Our target is a 2Fe-2S ferredoxin-type domain-containing protein from Bacillales: MGLVQNQNKLEIQPIKGKLLLDAALQQGQDLKFKCRKGTCGVCTVKIEEGASHLHPPNDKEKKKLKMALNQGYRLACQSMIQ

We start from this antibody Fv, its heavy and light chains each numbered sequentially: VH: QVQLQESGPGLVKPSETLSLTCTVSGGSVSDGSVDWGWIRQPPGKGLEWIGSIYNRESTDYNPSLKSRVTISVDTSKNQFSLKMNSMTAADTAVYYCARIDLYEISGPDFHFVDALAYWGQGTLVTVSS VL: QSALTQPPSVSGAPGQRVAISCTGSSAVDLEIFAVHWYQQLPRTAPKLLIYGNTYRPSGVPDRFSGSQSGTSASLVITGLQPEDEADYFCQSDDEDLDAPVFGTGTKVTVL

Here is the predicted structure of the unmutated complex.
Amino acid sequence: MGLVQNQNKLEIQPIKGKLLLDAALQQGQDLKFKCRKGTCGVCTVKIEEGASHLHPPNDKEKKKLKMALNQGYRLACQSMIQ
Amino acid sequence: QVQLQESGPGLVKPSETLSLTCTVSGGSVSDGSVDWGWIRQPPGKGLEWIGSIYNRESTDYNPSLKSRVTISVDTSKNQFSLKMNSMTAADTAVYYCARIDLYEISGPDFHFVDALAYWGQGTLVTVSS
Amino acid sequence: QSALTQPPSVSGAPGQRVAISCTGSSAVDLEIFAVHWYQQLPRTAPKLLIYGNTYRPSGVPDRFSGSQSGTSASLVITGLQPEDEADYFCQSDDEDLDAPVFGTGTKVTVL
Repeated sequence: MGLVQNQNKLEIQPIKGKLLLDAALQQGQDLKFKCRKGTCGVCTVKIEEGASHLHPPNDKEKKKLKMALNQGYRLACQSMIQ
Repeated sequence: QVQLQESGPGLVKPSETLSLTCTVSGGSVSDGSVDWGWIRQPPGKGLEWIGSIYNRESTDYNPSLKSRVTISVDTSKNQFSLKMNSMTAADTAVYYCARIDLYEISGPDFHFVDALAYWGQGTLVTVSS
Repeated sequence: QSALTQPPSVSGAPGQRVAISCTGSSAVDLEIFAVHWYQQLPRTAPKLLIYGNTYRPSGVPDRFSGSQSGTSASLVITGLQPEDEADYFCQSDDEDLDAPVFGTGTKVTVL
């Protein structure tokens, strides 16, 4: 999967059943985060490749990101890999 | 320009229900890129968030008020509303409606933040027998 | 909820610099959540002054600046003017409630 956070490109192999943040950290990617609860928005990433590997946005992502979801943004701490 | 205007009664009796309406002009209450909120300010005191509504039907409420608050949207009138049951003297305040915008920022810590970008003029609601 | 603490008042003469602190707590951790600032002129609605710790909306003069360090945020007004006499509120988010929380408010007096 190809992600961008603050113009930094990240490459992540999808791991079924893991949060995107957890998969990124397990694979040594420097994905920035703080709260892990979907409230602060620091873990926001833009999905450039492999969006089909993620479950649809949850309620916290919809609340925080609104229409930015339509531009491919997700909360890595809330996005579940399927 | 987006403008918000509160309307409703200025006087409510104890134990009765407050109903306020916010009329939106220069924008749409159905705009999926923003949230719509209610905030109150007791005279001479600070600001308290009451609740917000987004996507016409999804609501978040202040936990201390949640049991007696309902926020709803009327898309045909381009309005959103506050209903608050069981009013007491402690609920005497200026009530504001507001639009909550999502801001994109360039920084290492935050990419999107929400802030109360537009406010109505406010309406005083007095709870008195 | 008084999870964000501000001094009740600050004052300054015209042309001077004033600073308003906003101190968080464990539930409203300003190292995690952004701080926004609102100006409330007498008998008017609040107006967004600063968002995301440091950013000014269009139309807000650059003599207003925000910063955040540690568990505190600060609003600074330089070149203080009589029209800056107002109440100022910080606002952030409560981690557990996923909800906005306002500071206790600061009255700025221009001497």

Every structure and binding outcome here is a computational prediction rather than a measurement.

## Candidate 1: heavy 112, light 95

We begin with heavy Phe112 to Pro and light Glu95 to Tyr. The phenylalanine, in CDR-H3, nestles among target Thr44, Leu65, Ala68 and Tyr73, while the CDR-L3 glutamate pairs with target Lys37. Carrying both changes, the binder forms a predicted interaction that roughly matches that of the parent sequence, our best so far, which we keep.

Proline gives up target Ala68 and Tyr73 but gains a backbone hydrogen bond to Lys64. Tyrosine trades the salt bridge for hydrogen bonds with target Cys35 and Lys37. Gains and losses may cancel.

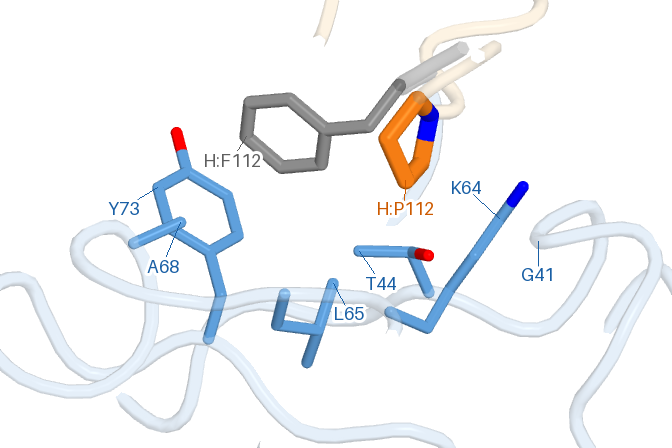
Heavy Phe112 (gray) to Pro (orange), with target residues in blue, including Thr44, Lys64, Leu65 and Tyr73. Only one of the repeated predictions is pictured each time, with dashes for its possible hydrogen bonds; the discussion ignores those that don't recur across predictions.

## Candidate 2: heavy 35, light 33

Next come heavy Asp35 to Glu, in CDR-H1, and light Phe33 to Leu, in CDR-L1. The aspartate forms a salt bridge with target Lys66, and the ring covers target Thr39 and Cys40. Together, the changes leave predicted binding essentially unchanged, so neither is kept.

Glutamate preserves the charge and the bridge. Leucine only grazes the ring's partners, apparently a tolerable loss here.

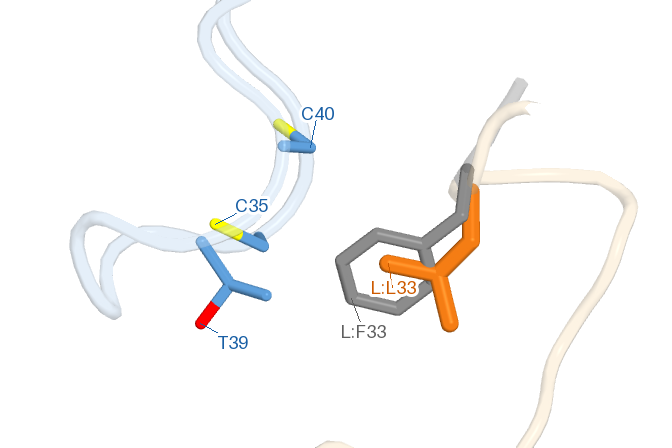
Light Phe33 to Leu, beside target Cys35, Thr39 and Cys40.

## Candidate 3: heavy 104

Now take heavy Glu104 to Gly, removing a CDR-H3 side chain that just brushes target Tyr73. The glycine form is predicted to grip the target about as tightly, and the parent sequence stays.

Glycine makes no lasting contact, suggesting the glutamate contributes little.

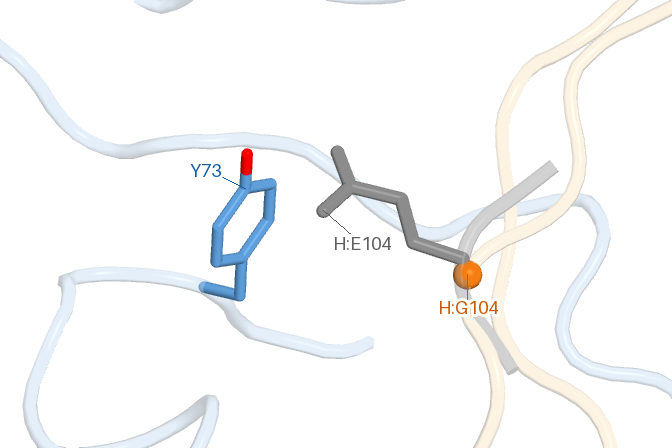
Heavy Glu104 to Gly, with target Tyr73.

## Candidate 4: heavy 112, light 33

Heavy Phe112 to Leu replaces the ring beside target Leu65 and Tyr73, and light Phe33 to Asp replaces the one over target Thr39 and Cys40. Here is the call: predicted binding is sharply down, and we discard both.

No reliable structure emerges, so we cannot inspect contacts. Losing both rings while putting a charge on an uncharged patch is a plausible cause.

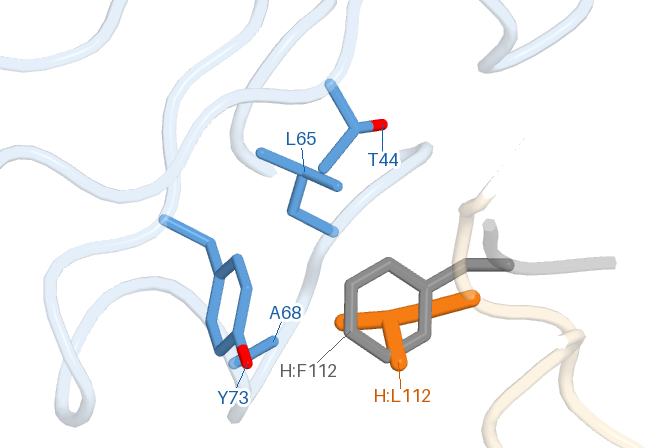
Heavy Phe112 to Leu, with target Thr44, Leu65, Ala68 and Tyr73.

## Candidate 5: light 32

Consider light Ile32 to Glu. This CDR-L1 isoleucine rests against target Lys34, Cys35 and Cys40. With glutamate in place, the modelled binder appears to underperform the parent sequence, so isoleucine stays.

Glutamate touches only target Lys34, without forming a salt bridge. The cysteines probably suit a nonpolar neighbour better.

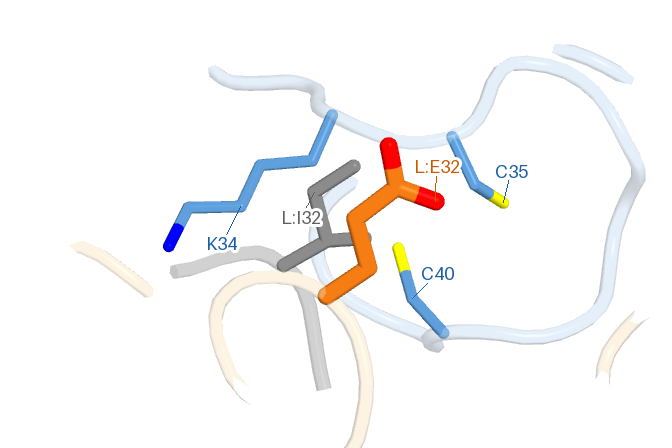
Light Ile32 to Glu, beside target Lys34, Cys35 and Cys40.

## Candidate 6: heavy 55, light 34

We turn to heavy Asn55 to Leu, in CDR-H2, and light Ala34 to Pro, in CDR-L1. Neither original residue touches the target consistently. Carrying this pair, the binder forms a stronger predicted interaction than the parent sequence does, and we adopt both.

Leucine skims target Lys62 and proline makes no stable contact, so contacts hardly explain the gain. Proline might stiffen its loop, but we cannot credit either change alone.

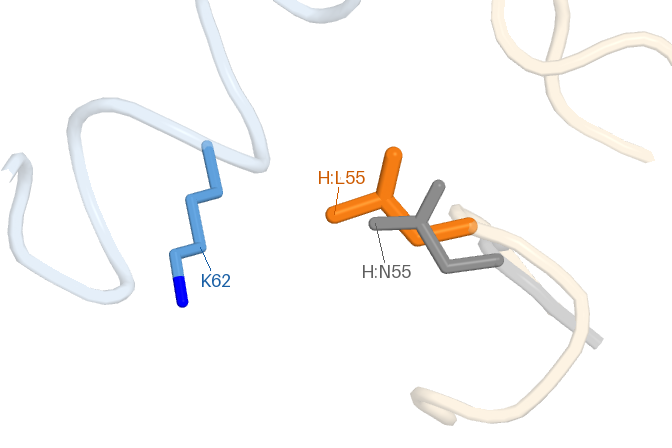
Heavy Asn55 to Leu, near target Lys62.

## Candidate 7: heavy 54, light 95

Now we have heavy Tyr54 to Glu and light Glu95 to Trp. The CDR-H2 tyrosine leans on target Lys63, and the original glutamate pairs with target Lys37. These changes weaken predicted binding and are dropped.

Heavy Glu54 finds no regular partner, tryptophan touches target Lys37 without pairing charges, and light Asp98 loses its bonds to target Lys63. A looser hold on these lysines may be responsible.

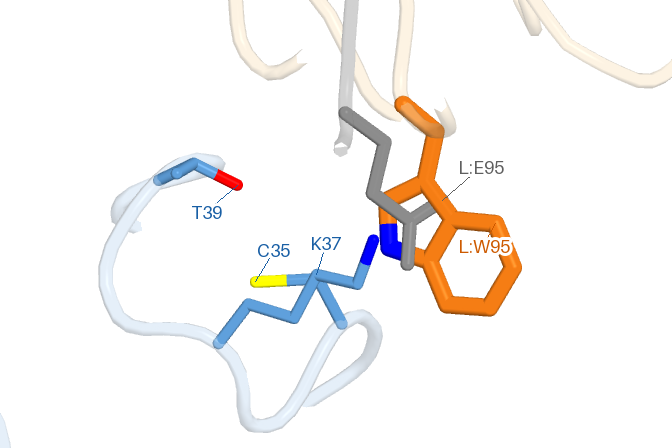
Light Glu95 to Trp, with target Cys35, Lys37 and Thr39.

## Candidate 8: heavy 32 and 35

In CDR-H1, take heavy Gly32 to Leu and Asp35 to Ser. Glycine scarcely reaches target Lys66 and Met67, while aspartate forms a salt bridge with that lysine. This form is predicted to grip the target more tightly, and becomes the parent sequence.

Leucine settles against target Met67. Serine surrenders the bridge, but heavy Tyr54 and Leu55 now lie against target Lys66. Lysine has a long hydrocarbon stem, so added nonpolar contact may outweigh the lost charge pair.

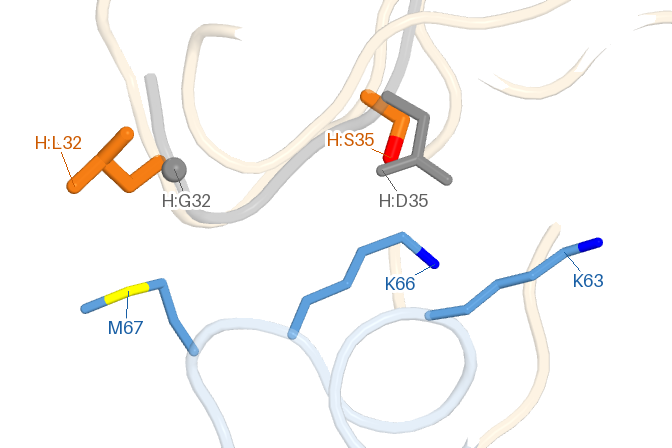
Heavy Gly32 to Leu and Asp35 to Ser, with target Lys63, Lys66 and Met67.

## Candidate 9: heavy 35 and 112

Next are heavy Ser35 to Thr, at the edge of target Lys66, and heavy Phe112 to Leu, among target Thr44, Leu65, Ala68 and Tyr73. The call: computed binding is down, and we keep neither.

Threonine is as peripheral as serine. Leucine makes only faint contact, and heavy His111 loses its hydrogen bond to target Tyr73. That points toward the missing ring, though the pairing prevents proof.

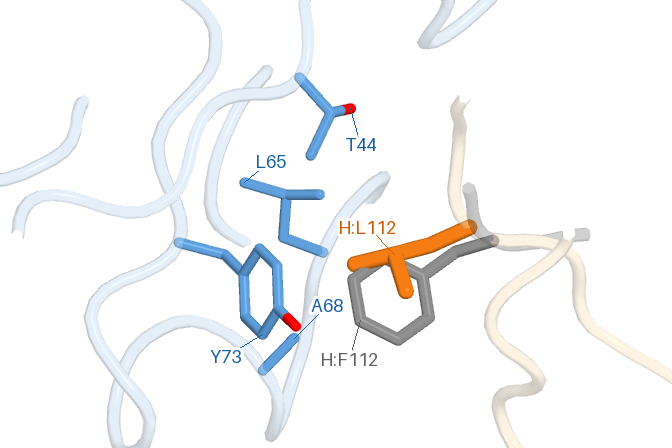
Heavy Phe112 to Leu, among target Thr44, Leu65, Ala68 and Tyr73.

## Candidate 10: heavy 54 and 112

Heavy Tyr54 to Leu replaces the ring along target Lys63 and Lys66, and heavy Phe112 to Ile revisits the patch around target Leu65. With both in place, the binder is expected to fall far short of the parent sequence, which stands.

The binder shifts position. Isoleucine misses target Leu65 and Ala68, the new leucine swaps target Lys63 for Met67, and heavy Leu32 leaves that methionine. The rings may help seat the antibody.

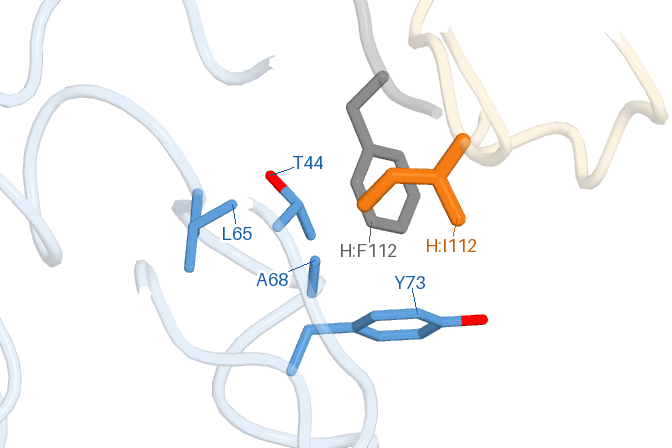
Heavy Phe112 to Ile, with target Thr44, Leu65, Ala68 and Tyr73.

## Candidate 11: heavy 32 and 60

Now consider heavy Leu32 to Trp and Asp60 to Tyr. Leucine touches target Met67, and the CDR-H2 aspartate pairs with target Lys63. Carrying these changes, the binder forms a weaker predicted interaction than the parent sequence does, so we leave them.

Tryptophan keeps target Met67 and adds Asn70, but tyrosine cannot form the salt bridge, and neighbouring binder residues lose contact with target Lys63 and Lys66. Lost charge, crowding or both could be responsible.

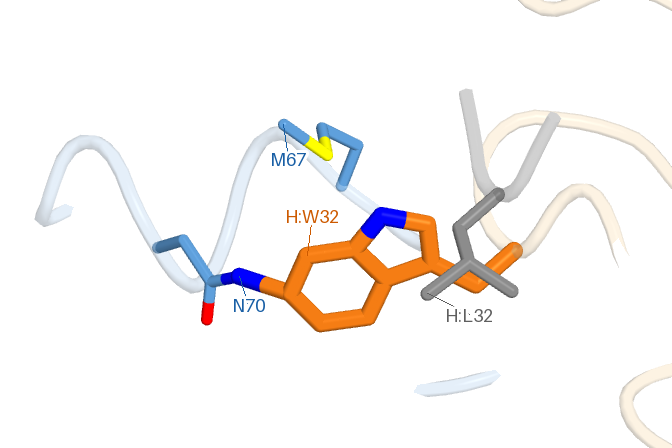
Heavy Leu32 to Trp, beside target Met67 and Asn70.

## Candidate 12: heavy 112, light 95

Heavy Phe112 to Met puts a flexible chain where the ring meets target Leu65 and Ala68, while light Glu95 to Asp shortens the partner of target Lys37. The pair greatly weakens predicted binding and is set aside.

Aspartate retains the bridge and hydrogen-bonds to target Thr39. Methionine misses target Ala68, and heavy His111 again loses its bond to target Tyr73. These modest differences don't fully explain so large a drop.

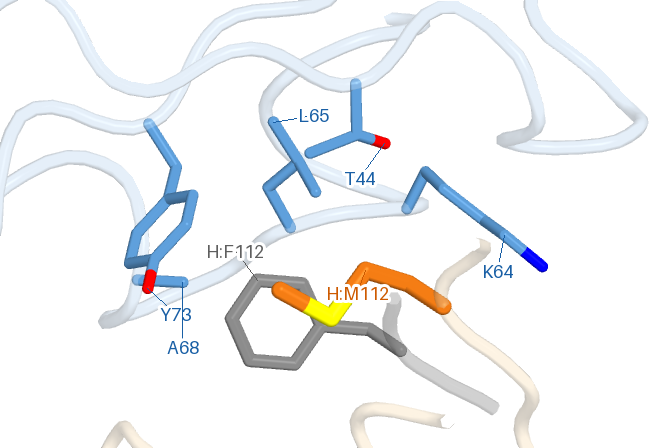
Heavy Phe112 to Met, with target Thr44, Lys64, Leu65, Ala68 and Tyr73.

## Candidate 13: light 33

Light Phe33 to Tyr adds a hydroxyl to the ring over target Thr39 and Cys40. The tyrosine form is predicted to grip the target more tightly, and we carry it forward.

The ring keeps its contacts and gains a hydrogen bond to target Thr39. That bond likely explains the gain, even though light Asp96 loses a salt bridge to target Lys37.

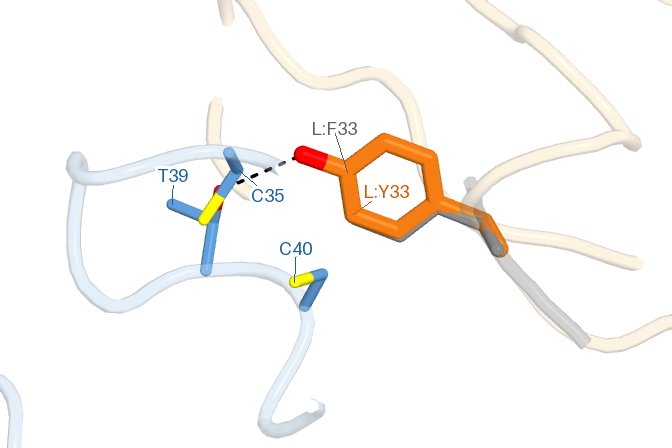
Light Phe33 to Tyr, beside target Cys35, Thr39 and Cys40.

## Candidate 14: heavy 33 and 114

Next come heavy Ser33 to Leu and Asp114 to Leu. Serine brushes target Met67, and the CDR-H3 aspartate pairs with target Lys66. Here is the call: predicted binding is down, and the parent sequence holds.

Both leucines reach target Met67, Leu33 only lightly, but the salt bridge disappears and the binder moves, drawing heavy Leu32 and Leu55 off that methionine. The charge pair may help fix the orientation.

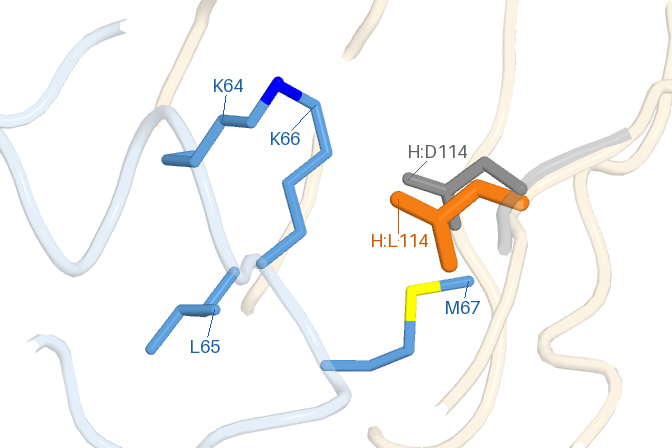
Heavy Asp114 to Leu, with the old binder overlaid on the new pose, beside target Lys64, Leu65, Lys66 and Met67.

## Candidate 15: light 93

Light Asp93 to Leu alters a CDR-L3 residue with no consistent target partner. With leucine in place, the modelled binder appears to roughly match the parent sequence, which we retain.

Leucine meets target Thr39, and heavy Asp109 meets target Val42, yet these extra contacts seem to add little.

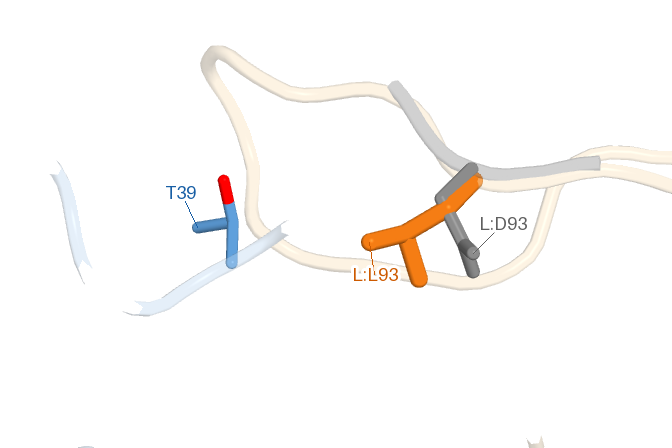
Light Asp93 to Leu, near target Thr39.

## What the predictions favor

Our best design, predicted to bind far better than the start, combines heavy Gly32 to Leu, Asp35 to Ser and Asn55 to Leu with light Phe33 to Tyr and Ala34 to Pro: VH: QVQLQESGPGLVKPSETLSLTCTVSGGSVSDLSVSWGWIRQPPGKGLEWIGSIYLRESTDYNPSLKSRVTISVDTSKNQFSLKMNSMTAADTAVYYCARIDLYEISGPDFHFVDALAYWGQGTLVTVSS VL: QSALTQPPSVSGAPGQRVAISCTGSSAVDLEIYPVHWYQQLPRTAPKLLIYGNTYRPSGVPDRFSGSQSGTSASLVITGLQPEDEADYFCQSDDEDLDAPVFGTGTKVTVL

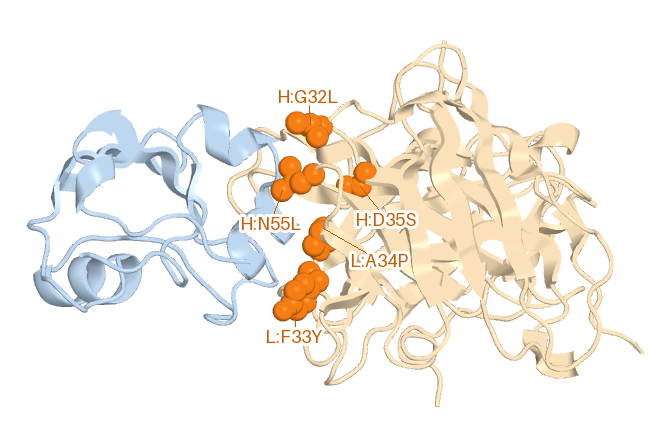
The whole final complex, with the target pale blue, the binder pale orange and side chains that differ from the start as orange spheres.

So what does this target want? In this confidently modelled interface, uncharged patches take rings and aliphatic chains. The predictions favor phenylalanine at heavy 112 against target Leu65 and Tyr73, with heavy His111 bonding alongside. They favor tyrosine at light 33 for target Thr39, a nonpolar residue at light 32 for target Cys40, and leucines at heavy 32 and 55 around target Met67, though each leucine arrives with another change.

The target's lysines take both acids and nonpolar contact. Heavy Asp60 and light Asp98 pair with target Lys63, heavy Asp114 with target Lys66, and light Glu95 with target Lys37, while heavy Tyr54 lies along target Lys63 and Lys66. Not every acid is needed, as heavy 35 shows.

The predictions discourage an acid at light 32 and, on evidence from paired changes, acids at light 33 or heavy 54 and the removal of those at heavy 60 or 114. They also counsel keeping heavy Phe112: only the candidate with proline there holds level, and every other candidate replacing it loses ground.